# Editing a minibinder against a DUF5655 protein

The target is a DUF5655 domain-containing protein from Actinomycetota.

Target sequence: MNQETWTIDDHLEGKPDTSVALYHEFVRLVEGCGAFTYAVSKSMITVKGTRRGFAGAKPDARGLRGYFDIQRTIGDDARITSVAPYTKRLYVHAFRISDLAELDEEFAGWLREAYEVGQGGHLGAFREGES

Starting binder: KKFKITLWLSEELLDEYDLAELLKFYKNFLKQFAEDMGTSGEFETDEDKKKVILYIENDDYNLDEVKEDFKELAKIREFPFKRVIIEELN

Folding the sequences together gives this model.
Amino acid sequence: MNQETWTIDDHLEGKPDTSVALYHEFVRLVEGCGAFTYAVSKSMITVKGTRRGFAGAKPDARGLRGYFDIQRTIGDDARITSVAPYTKRLYVHAFRISDLAELDEEFAGWLREAYEVGQGGHLGAFREGES
Amino acid sequence: KKFKITLWLSEELLDEYDLAELLKFYKNFLKQFAEDMGTSGEFETDEDKKKVILYIENDDYNLDEVKEDFKELAKIREFPFKRVIIEELN
């Protein structure tokens, strides 16, 4: 094999059933936002809108970790492990979850906000700035 | 294995944004990249040469894999930069 490629199945293989279930539920919430595509690398399974990637997830031995980009910060929440400005309008939020109950309507709302970024809803924000 | 990632700031963005702001954004981008790889690292900034440097260690990656993952992340996130150099250190 002359090329190294990573697939979703490569990420799921060998992971606990609970971590795989978390990944599938994450995808179900993203499907609720609208049409998307994948970009899969060794480090991450990324979901993309028509304009850009907006979120990603990776199952591991302890659950599901990943990120999403939204145009605001989320206050204190146990599911969010870090928040950092990516541009003046975009903030990357890292997450870690271990229970399906954590993928609730609030989390789905965050993914819908990220989907807006994936569809280009943030265009022009980087150049103009927003607090 | 140890890697050195050097990332130069986009000159177009320097016309619109403060240097300190851009250095922060570039550090955060590289921090996200390291976190995606499951690692963390040390940063250097060079304000005169307008670059940020990240040093990471990860035994599960080879140089080609680091380059591919960086390229994909930057493309997917549409992260602008002037130049990137990724090197394996001994």

All structures and binding changes here are computed predictions, not measurements.

## Helix 3 and the target's Ser41–Ser43 turn

Q: Would the Glu35→Asn + Asp69→Glu + Glu72→Phe variant be preferred over the starting binder?

A: Yes, it is predicted to bind better and becomes the working design. On binder helix 3, the longer Glu69 keeps hydrogen bonds to target Lys42 and Ser43 and adds one to Ser41. Phe72 lies across target Ala39, Val40, Ser41 and Thr46, a patch Glu72 only grazed. Asn35, on helix 2, retains a backbone hydrogen bond to target Arg65. Either helix 3 edit could explain the gain.

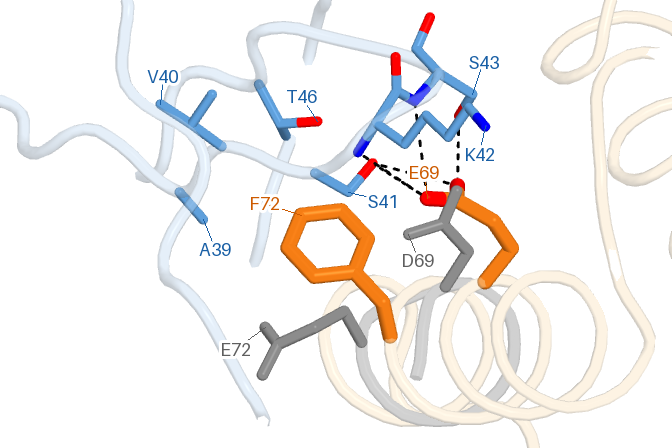
Asp69→Glu and Glu72→Phe beside target Ala39–Ser43 and Thr46, with old side chains gray, new ones orange and target residues blue. These views use one predicted model apiece and draw its polar contacts as dashes; the text goes by what most predictions agree on, which may be fewer bonds.

Q: Does Phe25→Tyr + Glu69→Trp impair binding?

A: Yes, predicted binding is severely impaired, so the edits are dropped. Trp69 rests against target Ser41, Ser43 and Met44 without the glutamate's hydrogen bonds, probably a poor trade at this polar turn. On helix 2, Tyr25 keeps target Pro85–Thr87 but loses Lys88, which may also matter.

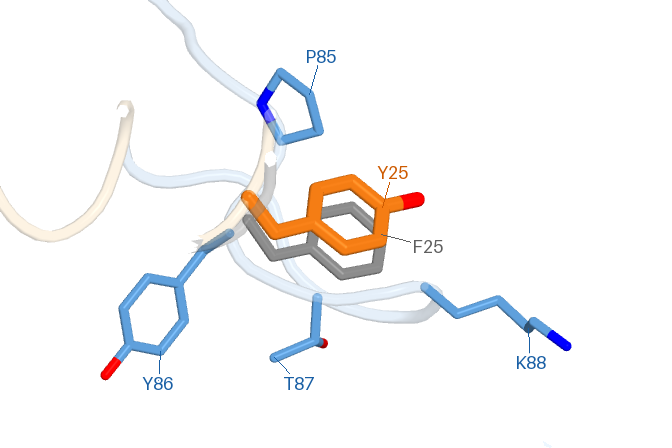
Phe25→Tyr beside target Pro85–Lys88.

## Position 77 and the edges of the interface

Q: Assume Tyr61→Gln + Arg77→Val + Phe79→Trp were introduced. Is binding predicted to drop?

A: Yes, steeply, and the variant is set aside. Binder Arg77, on helix 3, forms a salt bridge with target Asp69 and lies against Tyr67 and Tyr86. The short, neutral valine loses Asp69 and Tyr86, a likely cause, and the binder shifts. Loop residues 61 and 79 keep their respective contacts with target Lys42 and, faintly, Tyr86.

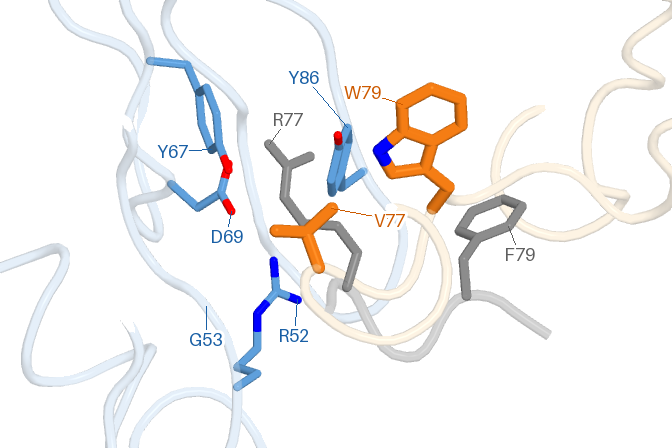
Arg77→Val and Phe79→Trp near target Arg52, Tyr67, Asp69 and Tyr86.

Q: How does the Leu73→Ala + Arg77→Tyr variant bind compared with the working design?

A: It is expected to bind far more weakly and is discarded. Tyr77 hydrogen-bonds to target Tyr67 but has no charge to pair with target Asp69. Position 73 makes no lasting target contact either way, though shrinking it could loosen the binder's own packing.

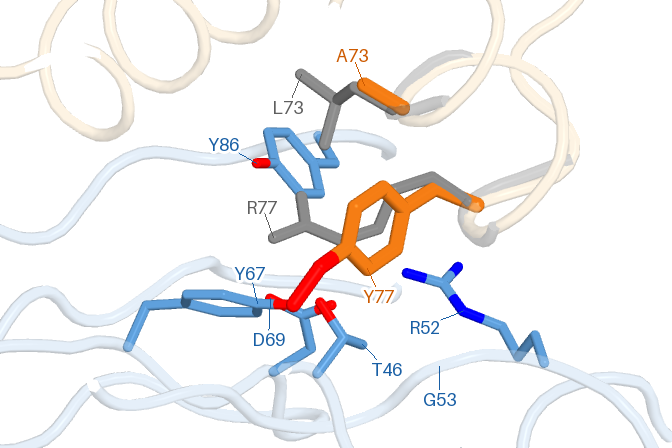
Arg77→Tyr and Leu73→Ala near target Thr46, Arg52, Tyr67, Asp69 and Tyr86.

Q: Up, down or flat: binding after Glu21→Asp + Lys24→Ala + Asp64→Ser?

A: Down, by prediction, so the working design stands. The shorter helix 2 side chains seem to fall out of reach: position 21 loses target Lys88, and position 24 its light touch on Pro85. Position 64, on helix 3, has no stable contact before or after.

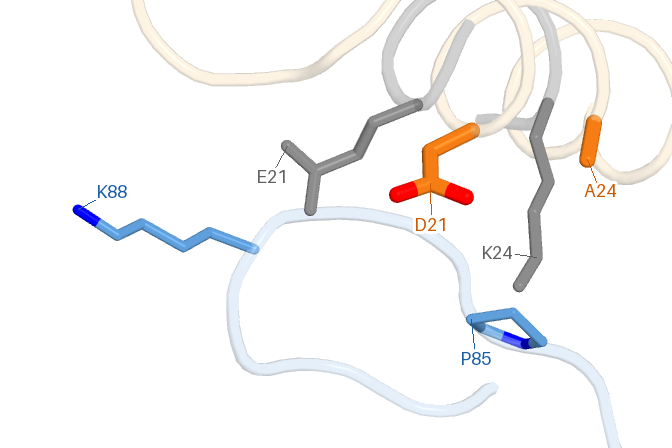
Glu21→Asp and Lys24→Ala near target Pro85 and Lys88.

Q: Would the Tyr17→Leu + Glu69→Asn variant be preferred over the working design?

A: No, the working design is predicted to bind much better and stays. Asn69, shorter and uncharged, only skims target Ser41–Ser43, where glutamate made hydrogen bonds. In a binder loop, Leu17 loses tyrosine's contact with target Lys88. Both losses may contribute.

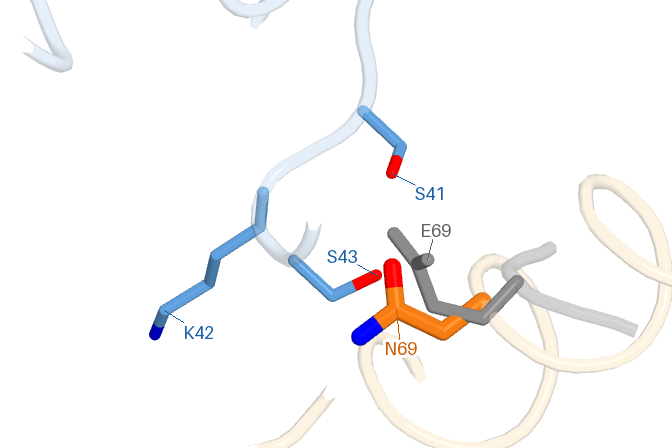
Glu69→Asn beside target Ser41–Ser43.

Q: Does Asp64→Phe + Glu65→Thr + Arg77→Tyr impair binding?

A: Yes, modelled binding suffers badly, and none is kept. Two salt bridges disappear: binder Glu65 with target Lys42, and binder Arg77 with target Asp69. Phe64 reaches target Gln3 and Tyr77 reaches Val92, but the added packing apparently cannot replace the charge pairs.

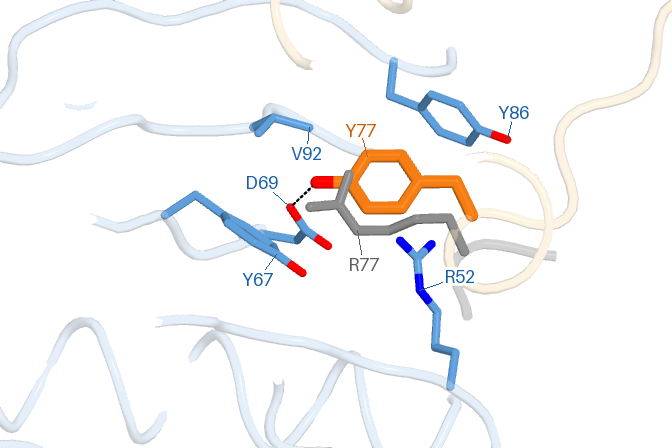
Arg77→Tyr among target Arg52, Tyr67, Asp69, Tyr86 and Val92.

## Packing along helices 2 and 3

Q: Assume Lys24→Leu + Asp64→Leu + Phe72→Ser were introduced. Is binding predicted to drop?

A: No, it is predicted to stay about level, leaving the working design unchanged. Neither leucine adds a contact. Ser72 gives up the ring's packing and only brushes target Ser41, while binder Ile76 picks up Ala39. The ring thus seems dispensable, at least in this combination.

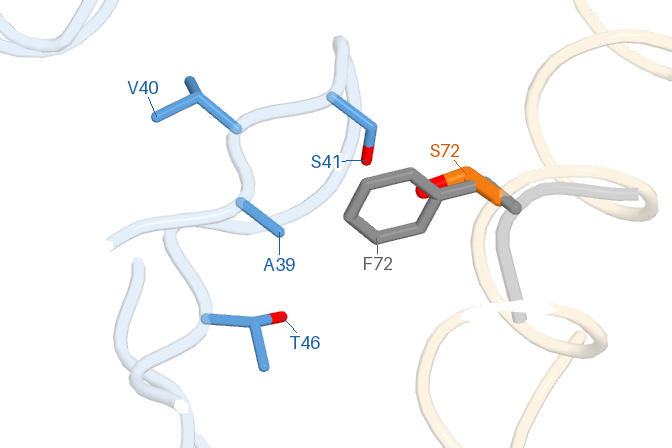
Phe72→Ser beside target Ala39–Ser41 and Thr46.

Q: How does the Gln32→His variant bind compared with the working design?

A: Its predicted binding is much the same, so glutamine stays. From helix 2, His32 keeps target Val92 and adds Tyr67. An extra contact need not bring a gain.

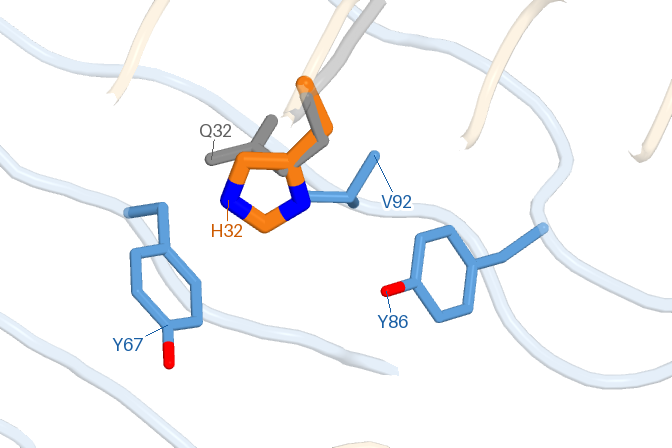
Gln32→His near target Tyr67, Tyr86 and Val92.

Q: Up, down or flat: binding after Glu21→Trp + Ile76→Met?

A: Down in the prediction, and the pair is dropped. On helix 3, Met76 still meets target Thr46 and Lys48 but loses Gly53, including a backbone-to-backbone hydrogen bond. Trp21 trades target Lys88 for Phe126, and binder Phe25 loses most of its contacts. Either disturbance could be responsible.

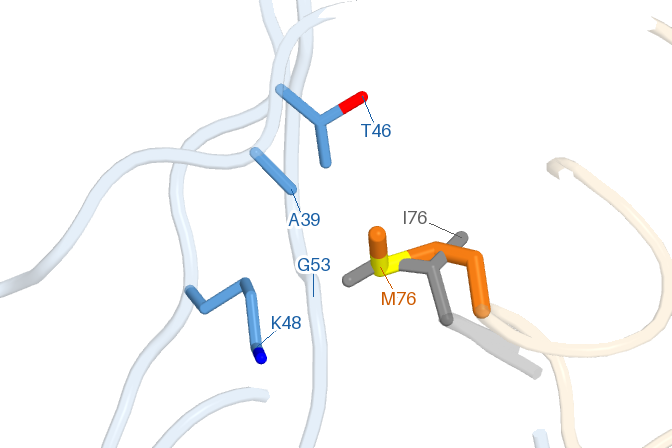
Ile76→Met near target Ala39, Thr46, Lys48 and Gly53.

## Around target Tyr86

Q: Would the Phe79→Tyr variant be preferred over the working design?

A: Yes, it is predicted to bind better and is carried forward. Phenylalanine in this binder loop hardly reaches target Tyr86, whereas tyrosine packs against it and hydrogen-bonds to its backbone. The added hydroxyl is the only change and probably anchors the ring.

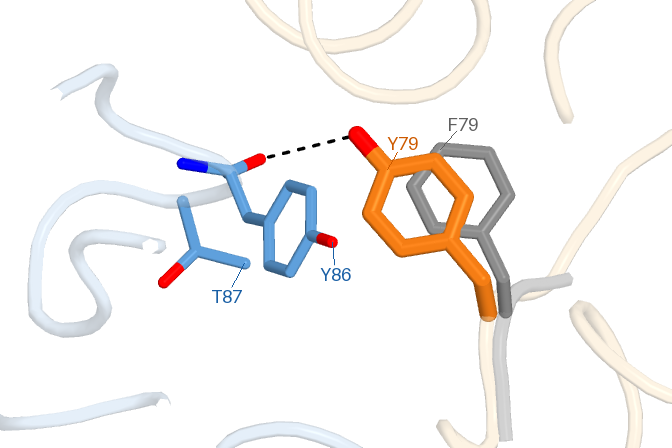
Phe79→Tyr beside target Tyr86 and Thr87.

Q: Does Phe25→Trp + Phe29→Leu impair binding?

A: No, predicted binding improves, and both edits join the working design. Trp25 covers the same target stretch, Pro85–Lys88, with a broader ring. One helical turn along, Leu29 settles against target Tyr86, which Phe29 only grazed, and binder Tyr79 gains Thr87. The pair may fit this loop more snugly, though their shares cannot be separated.

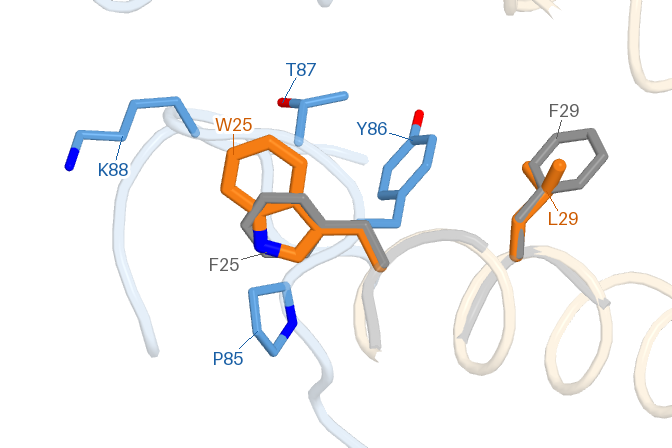
Phe25→Trp and Phe29→Leu along target Pro85–Lys88.

## Positions 36 and 77 and the rest of the binding face

Q: Assume Asp36→Val + Asn62→Thr + Arg77→Met were introduced. Is binding predicted to drop?

A: Yes, sharply, so the variant is set aside. Met77 lacks the salt bridge to target Asp69 and the contacts with Arg52 and Tyr86, while binder Tyr79 loses its hydrogen bond. On helix 2, Val36 keeps target Met44 and Arg65 and adds Tyr67, but removes another charge. Loop residue Thr62 merely brushes target Asn2.

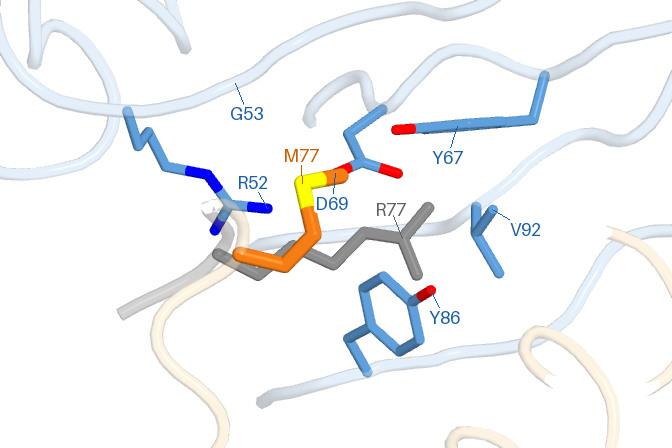
Arg77→Met near target Arg52, Gly53, Tyr67, Asp69 and Tyr86.

Q: How does the Ile76→Asn + Arg77→Met variant bind compared with the working design?

A: It is predicted to bind more weakly and is not kept. Asn76 preserves the backbone hydrogen bond to target Gly53 but loses packing on Lys48. Met77 touches target Arg52 and Tyr86, yet the Asp69 salt bridge is again missing, a plausible cost.

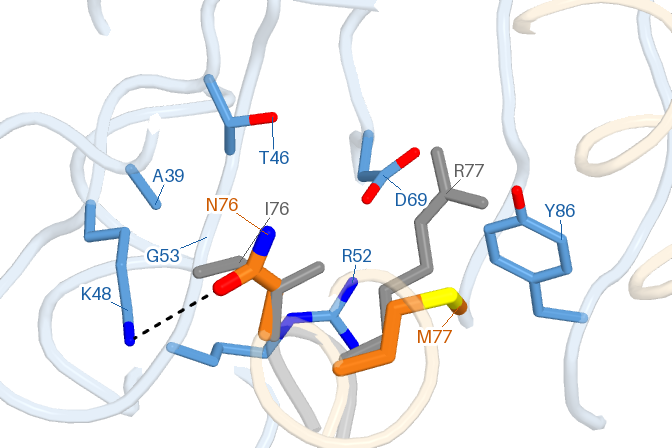
Ile76→Asn and Arg77→Met near target Thr46, Lys48, Arg52, Gly53, Asp69 and Tyr86.

Q: Up, down or flat: binding after Glu68→Arg?

A: Roughly flat, as modelled, so glutamate stays. Glu68, on helix 3, has no regular partner, and arginine reaches target Glu4 without forming a salt bridge. Tolerating a charge reversal suggests a peripheral position.

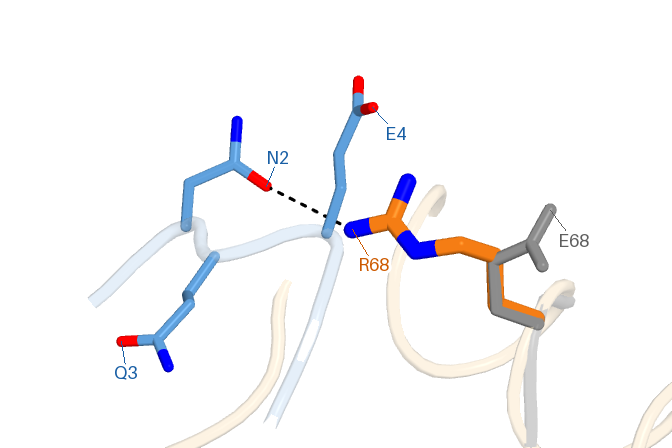
Glu68→Arg near target Asn2–Glu4.

Q: Would the Gln32→His + Asp36→Val variant be preferred over the working design?

A: No, the working design is predicted to bind far better and remains. Both new side chains add packing on target Tyr67, while binder Arg77 loses packing on Arg52 and Tyr79 on Thr87. His32 alone was neutral in an earlier background, so suspicion falls on Val36 or the combination.

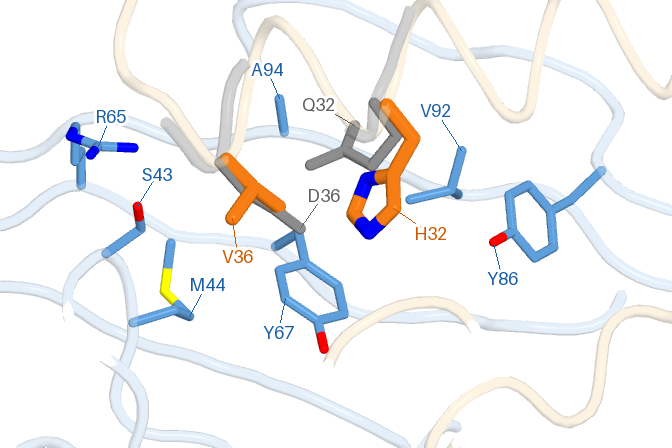
Asp36→Val and Gln32→His near target Met44, Arg65, Tyr67, Tyr86 and Val92.

Q: Does Asp36→Thr impair binding?

A: Yes, predicted binding is heavily impaired, and aspartate stays. Thr36 keeps target Met44 and the backbone hydrogen bond to Arg65, even adding Ser43, so its own contacts do not explain the fall. Further along helix 2, Trp25 and Leu29 lose target Tyr86, and Asn28 its hydrogen bond to Pro85. Threonine and valine are both uncharged and branched near the backbone, and either trait might unsettle the helix's placement.

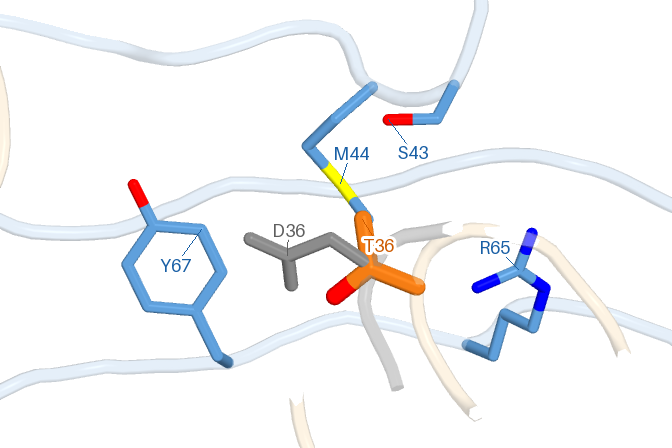
Asp36→Thr near target Ser43, Met44, Arg65 and Tyr67.

Q: Assume Arg77→Met alone were introduced. Is binding predicted to drop?

A: Yes, greatly, and arginine is retained. The variant cannot be placed reliably on the target, so its contacts are unknown. Methionine offers length without charge, which suggests that the salt bridge to target Asp69 matters. Why the fall was smaller alongside Asn76 is unclear.

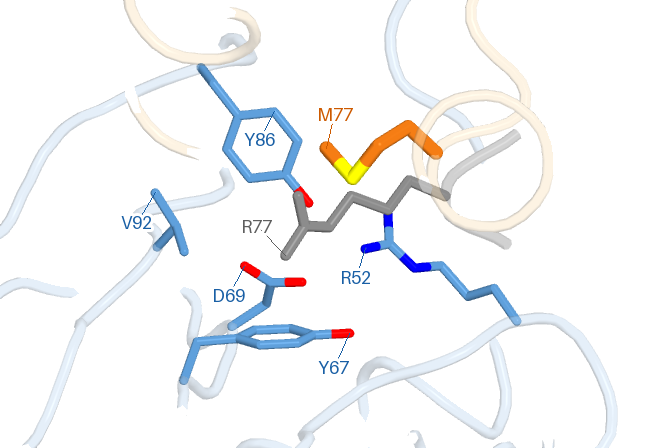
Arg77→Met, overlaid on the working design's pose, near target Arg52, Tyr67, Asp69, Tyr86 and Val92.

Q: How does the Tyr17→Ile + Asp60→Gly + Phe72→Ala variant bind compared with the working design?

A: It is expected to bind much more weakly and is discarded. Ile17 loses target Lys88, and Ala72 leaves the Ala39–Ser41 patch nearly bare. Gly60 keeps its backbone hydrogen bond to target Lys42 but may loosen its loop. Since serine was tolerated at 72 earlier, that ring's loss may not be the main cause.

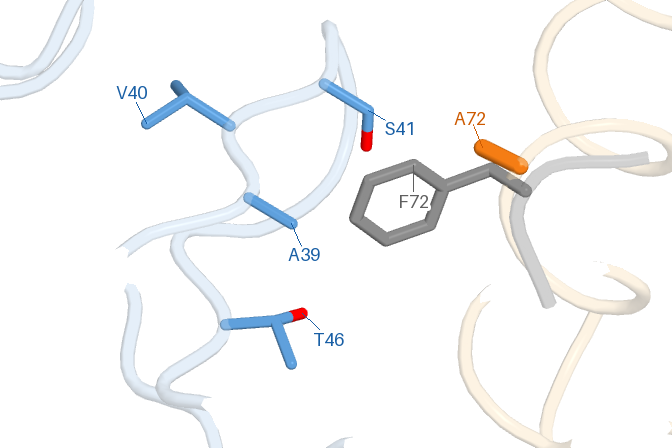
Phe72→Ala beside target Ala39–Ser41 and Thr46.

## The interface as a whole

The best design carries Phe25→Trp + Phe29→Leu + Glu35→Asn + Asp69→Glu + Glu72→Phe + Phe79→Tyr. It is predicted to bind far better than the start, with a confidently modelled interface.

Final binder: KKFKITLWLSEELLDEYDLAELLKWYKNLLKQFANDMGTSGEFETDEDKKKVILYIENDDYNLDEVKEEFKFLAKIREYPFKRVIIEELN

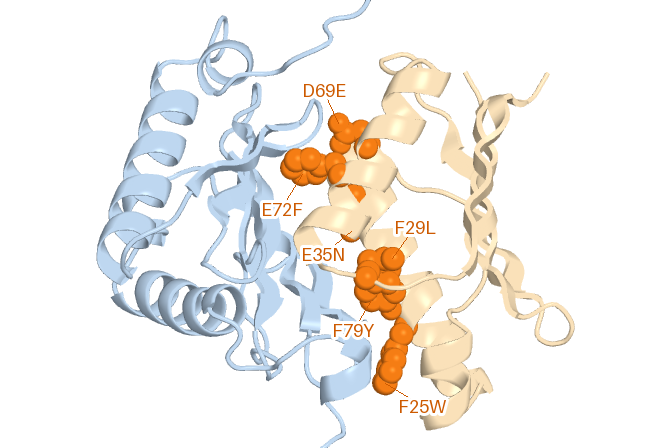
The final complex, with the target pale blue, the binder pale orange and side chains that differ from the start as orange spheres.

The predictions favor arginine at binder position 77, paired with target Asp69, and aspartate at 36, beside target Met44 and Arg65. Single edits support both. Along the target's Pro85–Lys88 loop they favor Tyr79, with its hydrogen-bonding hydroxyl, and broad Trp25 paired with smaller Leu29.

Combined edits give less certain support to binder Glu69 and Glu65 at the target's Ser41–Ser43 turn, Ile76 against target Thr46, Lys48 and Gly53, and Tyr17 against target Lys88. Phe72 covers a target patch but may be replaceable, and positions 32 and 68 tolerate the single edits tried.

The predictions argue against neutral side chains at 77, threonine or valine at 36, and trading salt bridges or hydrogen bonds for extra packing.